Designing a nanobody against a YlbF family regulator

Target, the YlbF family regulator from Agrilactobacillus fermenti: MADKQLDQQLAALPADIRQALTAVTEAIAAVPTIQTYQQIEAQVKHNRPLQKQQQQLERAQKEIVAYQRIQKNKAALAAKTKADHLEKAIETDPLTIAYRQSLYEANELLEYMTHYFQAQLDKILADKDQ

Starting nanobody binder, numbered sequentially along the chain: QVQLVESGGGLVQAGGSLRLSCAASGFTFGVNVMYWYRQAPGKEREWVAAIFVIYDIKRYADSVKGRFTISRDNAKNTVYLQMNSLKPEDTAVYYCNVQVLQSLRSGEEYWGQGTQVTVSA

Structure prediction before any mutation:
């Protein structure tokens, strides 16, 4: 509900403001840091071995809970061991590491821009009081 | 057309060394993970080493850490596996593998034909 209200407010912005936002978005998308992140994210989405390991991990995690509920301790331990193995394999895959590194770098850029916009807004509001 | 060609295999005595090459064509190294796998007769294929090219992030299976080194030569579009202190249990067909994006919405996995490594006692 809040997301739909925000979308309507953004669409109602004056045309010159919408054009400026589009220009900033296009410039951000052209930054090599952002392009690298997008390509790594696509590699993660289409990496079948990693997707298979994630699906197997999810299944193993559900099995732990299911076996614990019916008190099958040997089966629960086997499922936990399998889950631990899969989790480590996923976390240490070079693609997972690259994804986290590229996301961190992209978020740093966006955080810097957010702080820059907040500082400019603060200046505008302070000037109006004068 | 993406193609991977392994080379550098052969027969070597235990304790010896070999360097495998995986020459890639049809794409340029970039946002890719290049993997080395091996398969011994009657066994499942197992992962050996990987490199994420842009960030130079390297990982190795525990069985080969300290003995094998993965590296790359971007000018030759080639990834290498330097195998030192070879053991008979390293005997296998070695394969390279990569995923190449056709777009942000589609990618495809490619394998080489493999190169045989045989380590005699």
């Amino acid at each position: 509900m809040a997301d739909k209200q925000l979308d309507q407010q953004l669409a109602a912005l004056p045309a010159d403001i919408r054009q400026a936002l589009t220009a900033v978005t296009e410039a951000i998308a052209a930054v090599p840091t952002i392009q690298t992140y997008q390509q790594i994210e696509a590699q993660v989405k289409h990496n079948r071995p990693l997707q298979k390991q994630q699906q197997q991990l999810e299944r193993a995690q559900k099995e732990i809970v299911a076996y614990q509920r019916i008190q099958k301790n040997k089966a629960a331990l086997a499922a936990k061991t399998k889950a631990d193995h899969l989790e480590k394999a996923i976390e240490t895959d070079p693609l997972t590491i690259a994804y986290r590194q590229s996301l961190y770098e992209a978020n740093e850029l966006l955080e810097y821009m957010t702080h820059y916009f907040q500082a400019q807004l603060d200046k505008i509001l302070a000037d109006k009081d004068q | 057309q993406v193609q991977l060609v392994e080379s550098g295999g052969g027969l070597v005595q235990a304790g010896g060394s070999l360097r495998l090459s995986c020459a890639a064509s049809g794409f340029t190294f970039g946002v890719n993970v290049m993997y080395w796998y091996r398969q011994a007769p009657g066994k499942e294929r197992e992962w050996v080493a990987a490199i994420f090219v842009i960030y130079d992030i390297k990982r190795y299976a525990d069985s080969v850490k300290g003995r094998f080194t993965i590296s790359r030569d971007n000018a030759k579009n080639t990834v290498y596996l330097q195998m030192n202190s070879l053991k008979p249990e390293d005997t296998a067909v070695y394969y390279c593998n990569v995923q190449v994006l056709q777009s942000l919405r589609s990618g495809e996995e490619y394998w080489g034909q493999g190169t045989q490594v045989t380590v005699s006692a």

All structures here are computed, and every statement about binding is inferred from them rather than measured.

1. Problem: Binder Tyr35, in CDR1, hydrogen-bonds to target Asp93. Indicate whether Tyr35Gly raises, lowers or preserves predicted binding. Solution: It lowers it, and the starting design remains the current lead. The variant has no reliable placement on the target, probably because glycine gives up both the hydroxyl and the ring that positions it.

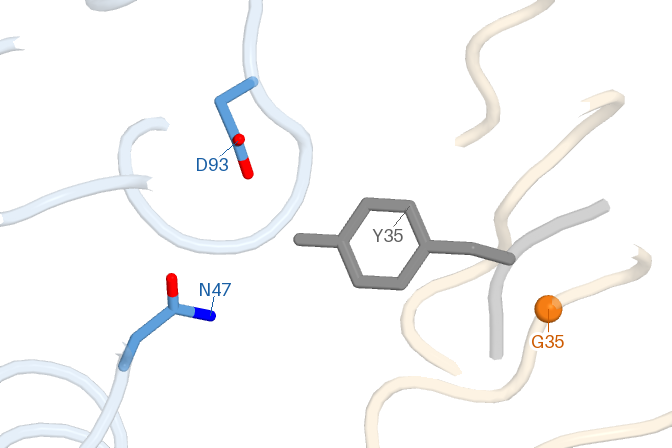
Tyr35Gly near target Asn47 and Asp93, with the old side chain in gray, the new in orange and target residues in blue. Each close-up shows one of several predicted models, with close polar atoms joined by dashes; some don't hold up in repeat predictions, and the text doesn't count them.

2. Problem: Binder Gly107, in CDR3, only grazes target His46. True or false: relative to the current lead, Gly107Pro is expected to favor binding. Solution: False; it is expected to disfavor binding and is dropped. No dependable bound arrangement emerges. Proline restricts the backbone and lacks an amide hydrogen, which may distort this loop.

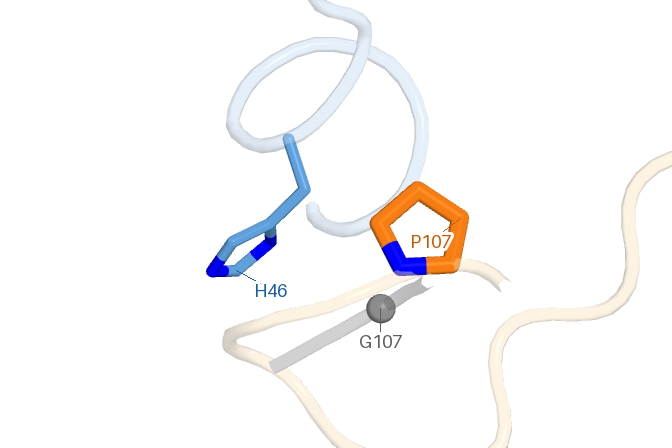
Gly107Pro beside target His46.

3. Problem: Binder Ser106, in CDR3, hydrogen-bonds through its backbone to target His46. Tell me if Ser106Asp compromises modelled binding. Solution: Yes, it does, and serine stays. The binder's position becomes uncertain. Aspartate could make the same backbone bond, so the contacts leave the cause open.

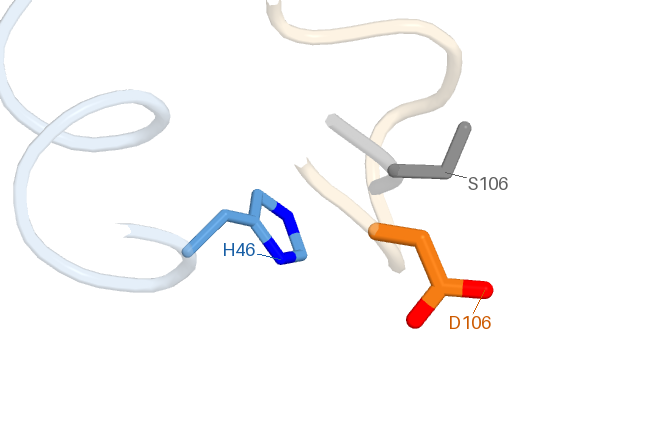
Ser106Asp, overlaid on the earlier design's pose, beside target His46.

4. Problem: Binder Tyr35 hydrogen-bonds to target Asp93. Does Tyr35Phe make this a better binder in the prediction? Solution: No, a far worse one, and the change is discarded. The complex cannot be modelled with confidence. Phenylalanine lacks only the hydroxyl, which suggests that this polar group matters.

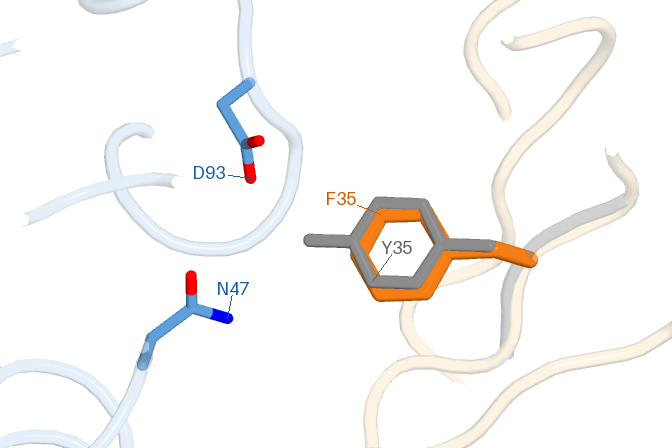
Tyr35Phe, overlaid on the earlier design's pose, near target Asn47 and Asp93.

5. Problem: Binder Val31, in CDR1, rests against target Gln39 and Ile40, and its backbone hydrogen-bonds to target Gln43. Does Val31Trp reduce predicted binding? Solution: Yes, it reduces it, so valine stays. No convincing fit is found, perhaps because the indole is too bulky for the space valine occupies.

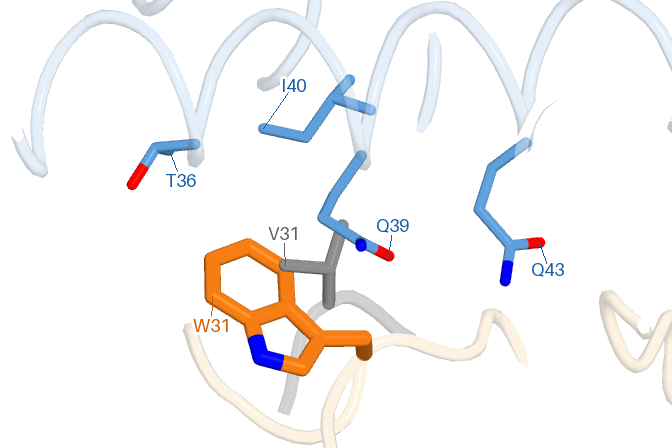
Val31Trp with target Thr36, Gln39, Ile40 and Gln43.

6. Problem: The backbone of binder Arg105, in CDR3, hydrogen-bonds to target His46. Is computed binding gained or reduced with Arg105Glu? Solution: Gained, and this design becomes the current lead. Glutamate keeps the backbone bond, while binder Phe52 picks up contact with target Pro94. Reversing the charge may improve the electrostatics or the loop's shape, but no new contact at this position explains the gain.

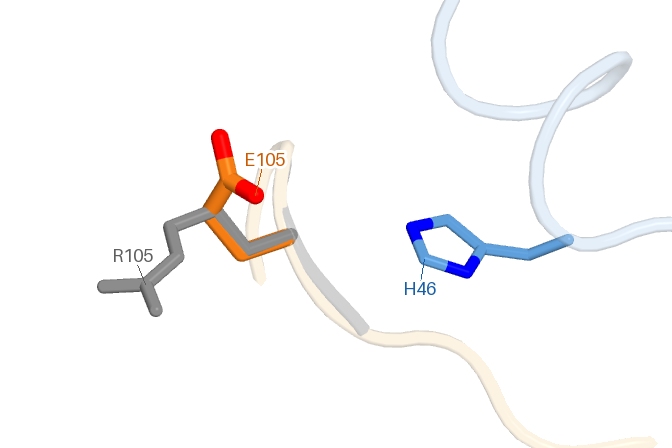
Arg105Glu beside target His46.

7. Problem: Binder Tyr55, in CDR2, lies against target Ile40, Ala98, Gln101 and Ser102 and hydrogen-bonds to the target's own Glu105. Indicate whether Tyr55Asn raises, lowers or preserves predicted binding. Solution: It lowers it sharply, and the current lead stands. The variant has no trustworthy pose. Asparagine can hydrogen-bond but is probably too short to cover this helical surface.

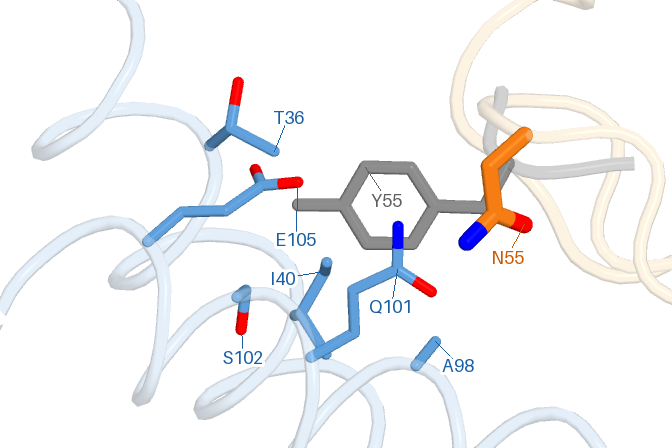
Tyr55Asn, overlaid on the earlier design's pose, with target Thr36, Ile40, Ala98, Gln101, Ser102 and Glu105.

8. Problem: Binder Leu101, in CDR3, sits on a target helix at Gln39, Ala42 and Gln43. True or false: relative to the current lead, Leu101Phe is expected to favor binding. Solution: False; it is expected to disfavor binding, and leucine stays. The ring keeps target Ala42 and Gln43 but trades Gln39 for His46. Binder Ala50 loses contact with target Pro94, and binder Gln99 loses its backbone hydrogen bond to target Gln43. The larger side chain may nudge the binder out of its best fit.

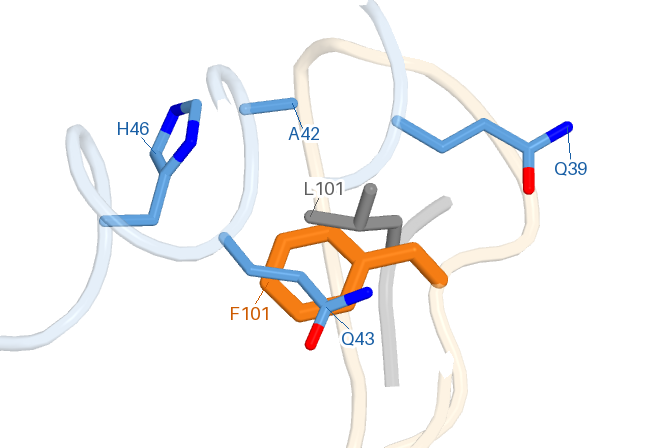
Leu101Phe with target Gln39, Ala42, Gln43 and His46.

9. Problem: In the current lead, binder Tyr35 hydrogen-bonds to target Asn47. Tell me if Tyr35Phe compromises modelled binding in this setting. Solution: Yes, it does, and the change is dropped. The binder cannot be placed reliably. The hydroxyl seems useful even with a different partner.

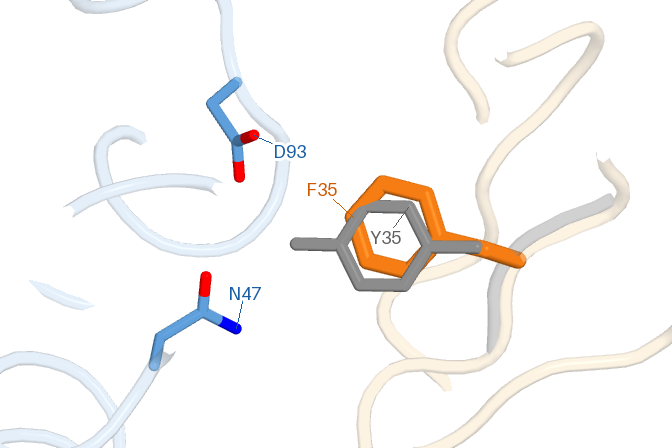
Tyr35Phe near target Asn47 and Asp93, superimposed on the earlier design's pose.

10. Problem: Binder Tyr55 contacts target Ile40, Ala98, Gln101 and Ser102 and hydrogen-bonds to target Glu105. Does Tyr55Phe make this a better binder in the prediction? Solution: No, a far worse one, so tyrosine stays. No well-defined complex results. The ring alone appears insufficient, pointing to a role for the hydroxyl near the target's carboxylate.

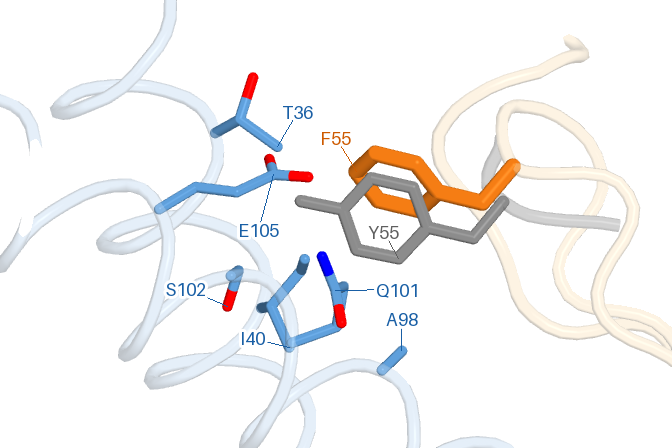
Tyr55Phe with target Thr36, Ile40, Ala98, Gln101, Ser102 and Glu105.

11. Problem: Binder Tyr55 still spans the target patch around Ile40 and Ala98 and reaches target Glu105. Does Tyr55Val reduce predicted binding? Solution: Yes, greatly, and the change is set aside. The pose is again uncertain. With asparagine, phenylalanine and valine all falling short, the site likely needs ring and hydroxyl together.

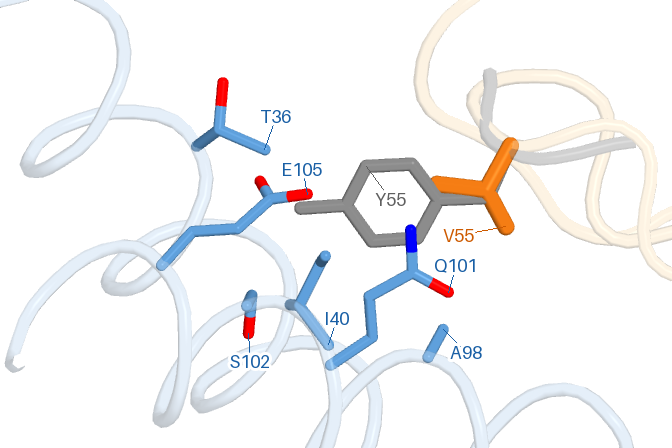
Tyr55Val, overlaid on the earlier design's pose, with target Thr36, Ile40, Ala98, Gln101, Ser102 and Glu105.

12. Problem: Binder Val33, in CDR1, touches target Leu95. Is computed binding gained or reduced with Val33Met? Solution: Gained, and the current lead now carries Val33Met/Arg105Glu. Methionine reaches both Pro94 and Leu95 of the target. The contact of binder Ala50 with target Pro94 disappears, as does the backbone bond from binder Gln99 to target Gln43. A longer, flexible side chain probably covers this nonpolar patch well enough to compensate.

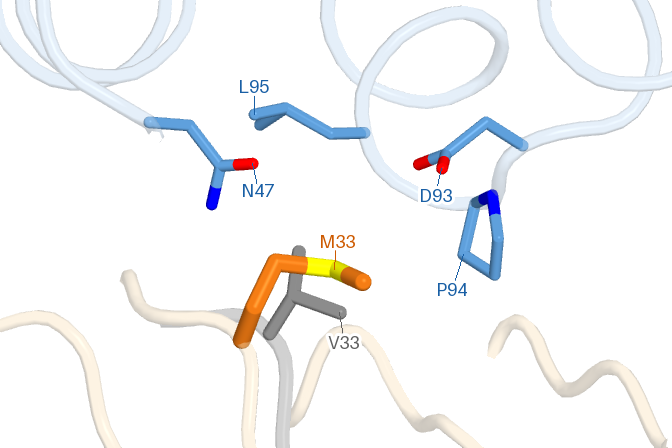
Val33Met with target Asn47, Asp93, Pro94 and Leu95.

13. Problem: Binder Phe52, in CDR2, nestles against target Ile40, Leu95 and Ala98. Indicate whether Phe52Gly raises, lowers or preserves predicted binding. Solution: It lowers it severely, and phenylalanine stays. No credible docking remains, likely because removing the ring empties the hydrophobic center of the interface.

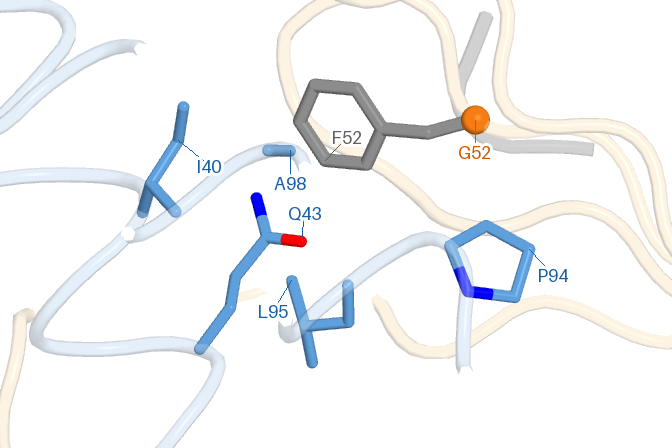
Phe52Gly, overlaid on the earlier design's pose, with target Ile40, Gln43, Pro94, Leu95 and Ala98.

14. Problem: With binder Met33 in place, binder Tyr35 still hydrogen-bonds to target Asn47. True or false: relative to the current lead, Tyr35Phe is expected to favor binding. Solution: False; it is expected to disfavor binding strongly and is dropped. Phenylalanine makes no consistent target contact. Binder Tyr55 gains packing against target Glu105, and binder Arg59 shifts its hydrogen bond from the side chain of target Thr92 to its backbone. Neither adjustment appears to make up for the missing hydroxyl.

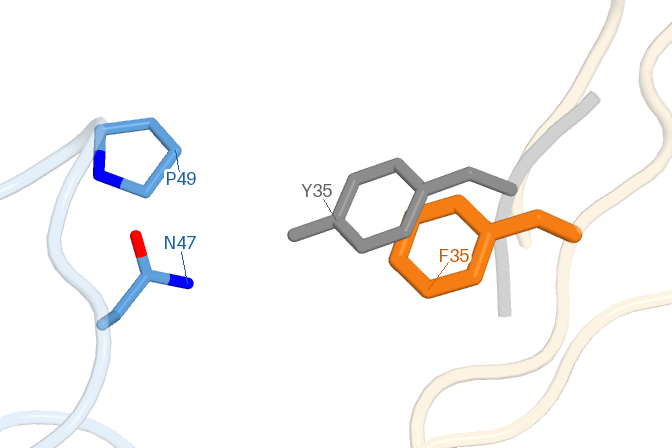
Tyr35Phe near target Asn47 and Pro49.

15. Problem: Binder Gly107 now has no consistent contact with the target. Tell me if Gly107Ala compromises modelled binding. Solution: It doesn't; it strengthens it, and the change joins the current lead. Alanine rests against target His46. Its methyl group plausibly adds packing without the backbone constraints of proline.

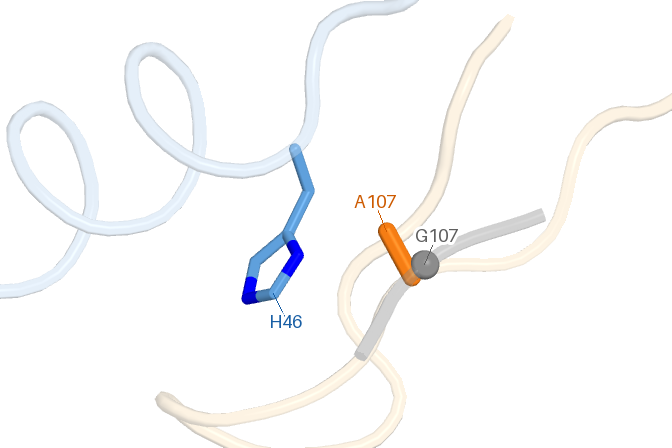
Gly107Ala beside target His46.

16. Problem: Binder Ile54, in CDR2, makes no lasting target contact. Does Ile54Leu make this a better binder in the prediction? Solution: Yes, it does, and the change is kept. Leucine just brushes target Thr36. Its different branching may suit the edge of the interface, but so faint a contact explains little.

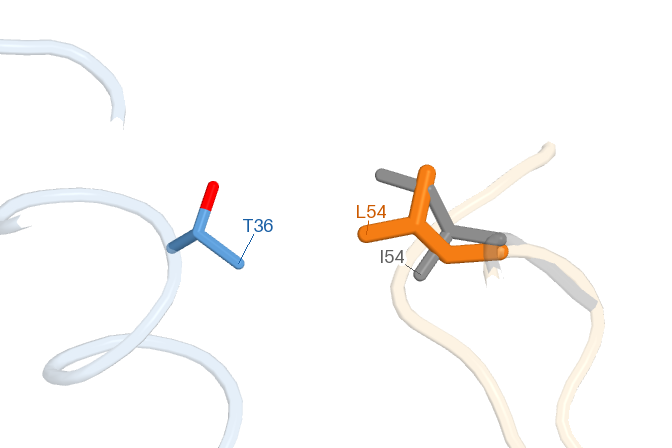
Ile54Leu beside target Thr36.

17. Problem: Binder Arg59, in CDR2, lies against target Ala89 and Pro94 and hydrogen-bonds to the Ala89 backbone. Does Arg59Leu reduce predicted binding? Solution: Yes, by a wide margin, and arginine stays. Leucine touches target Thr92 and Pro94 but loses Ala89. Binder Val31 loses target Ile40, while binder Gln99 gains packing against target His46 and loses its hydrogen bond to the backbone of target Arg48. Arginine's reach and polar tip probably help hold the binder in position.

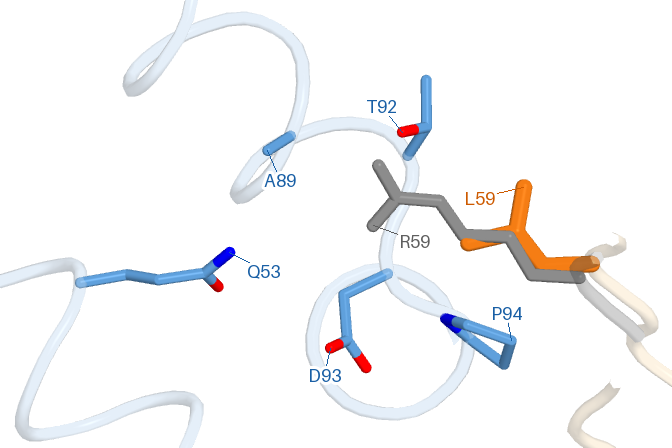
Arg59Leu with target Gln53, Ala89, Thr92, Asp93 and Pro94.

The best design overall is design 16, Val33Met/Ile54Leu/Arg105Glu/Gly107Ala. It is predicted to bind far better than the start, with a confidently modelled interface.

Final sequence: QVQLVESGGGLVQAGGSLRLSCAASGFTFGVNMMYWYRQAPGKEREWVAAIFVLYDIKRYADSVKGRFTISRDNAKNTVYLQMNSLKPEDTAVYYCNVQVLQSLESAEEYWGQGTQVTVSA

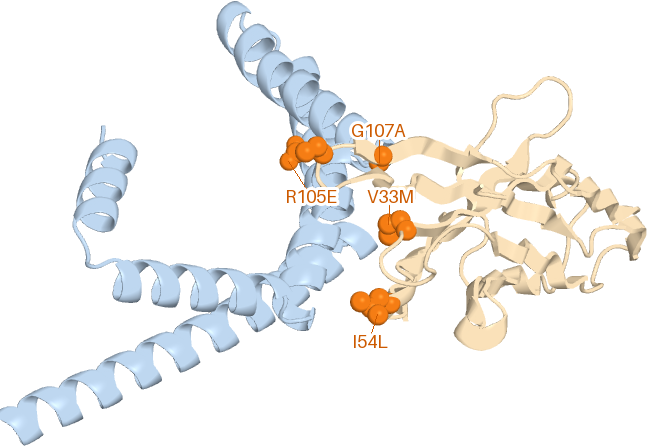
The whole final complex, with the target in pale blue, the binder in pale orange and side chains that differ from the start as orange spheres.

The predictions favor a binder that covers the target's nonpolar patch of Ile40, Pro94, Leu95 and Ala98. The binder's aromatic Phe52 and flexible Met33 serve here, flanked by compact Val31 and by Ile57, which is untested.

Around that patch, they favor long side chains with polar tips: binder Tyr35 at target Asn47 and Pro49, binder Arg59 at the backbone of target Ala89, and binder Tyr55 across target Ile40, Ala98 and Gln101. Both tyrosines outperform phenylalanine, although Tyr55's hydrogen bond to target Glu105 is absent from the final model.

In CDR3, they favor leucine at binder position 101 against the target helix, with glutamate at 105 and a small alanine at 107 beside target His46. Leucine is also preferred at binder position 54 in CDR2, though the reasons at 54 and 105 are unclear. In the binder, the predictions argue against removing either tyrosine hydroxyl or the Phe52 ring, placing large aromatics at 31 or 101, and introducing leucine at 59, aspartate at 106 or proline at 107.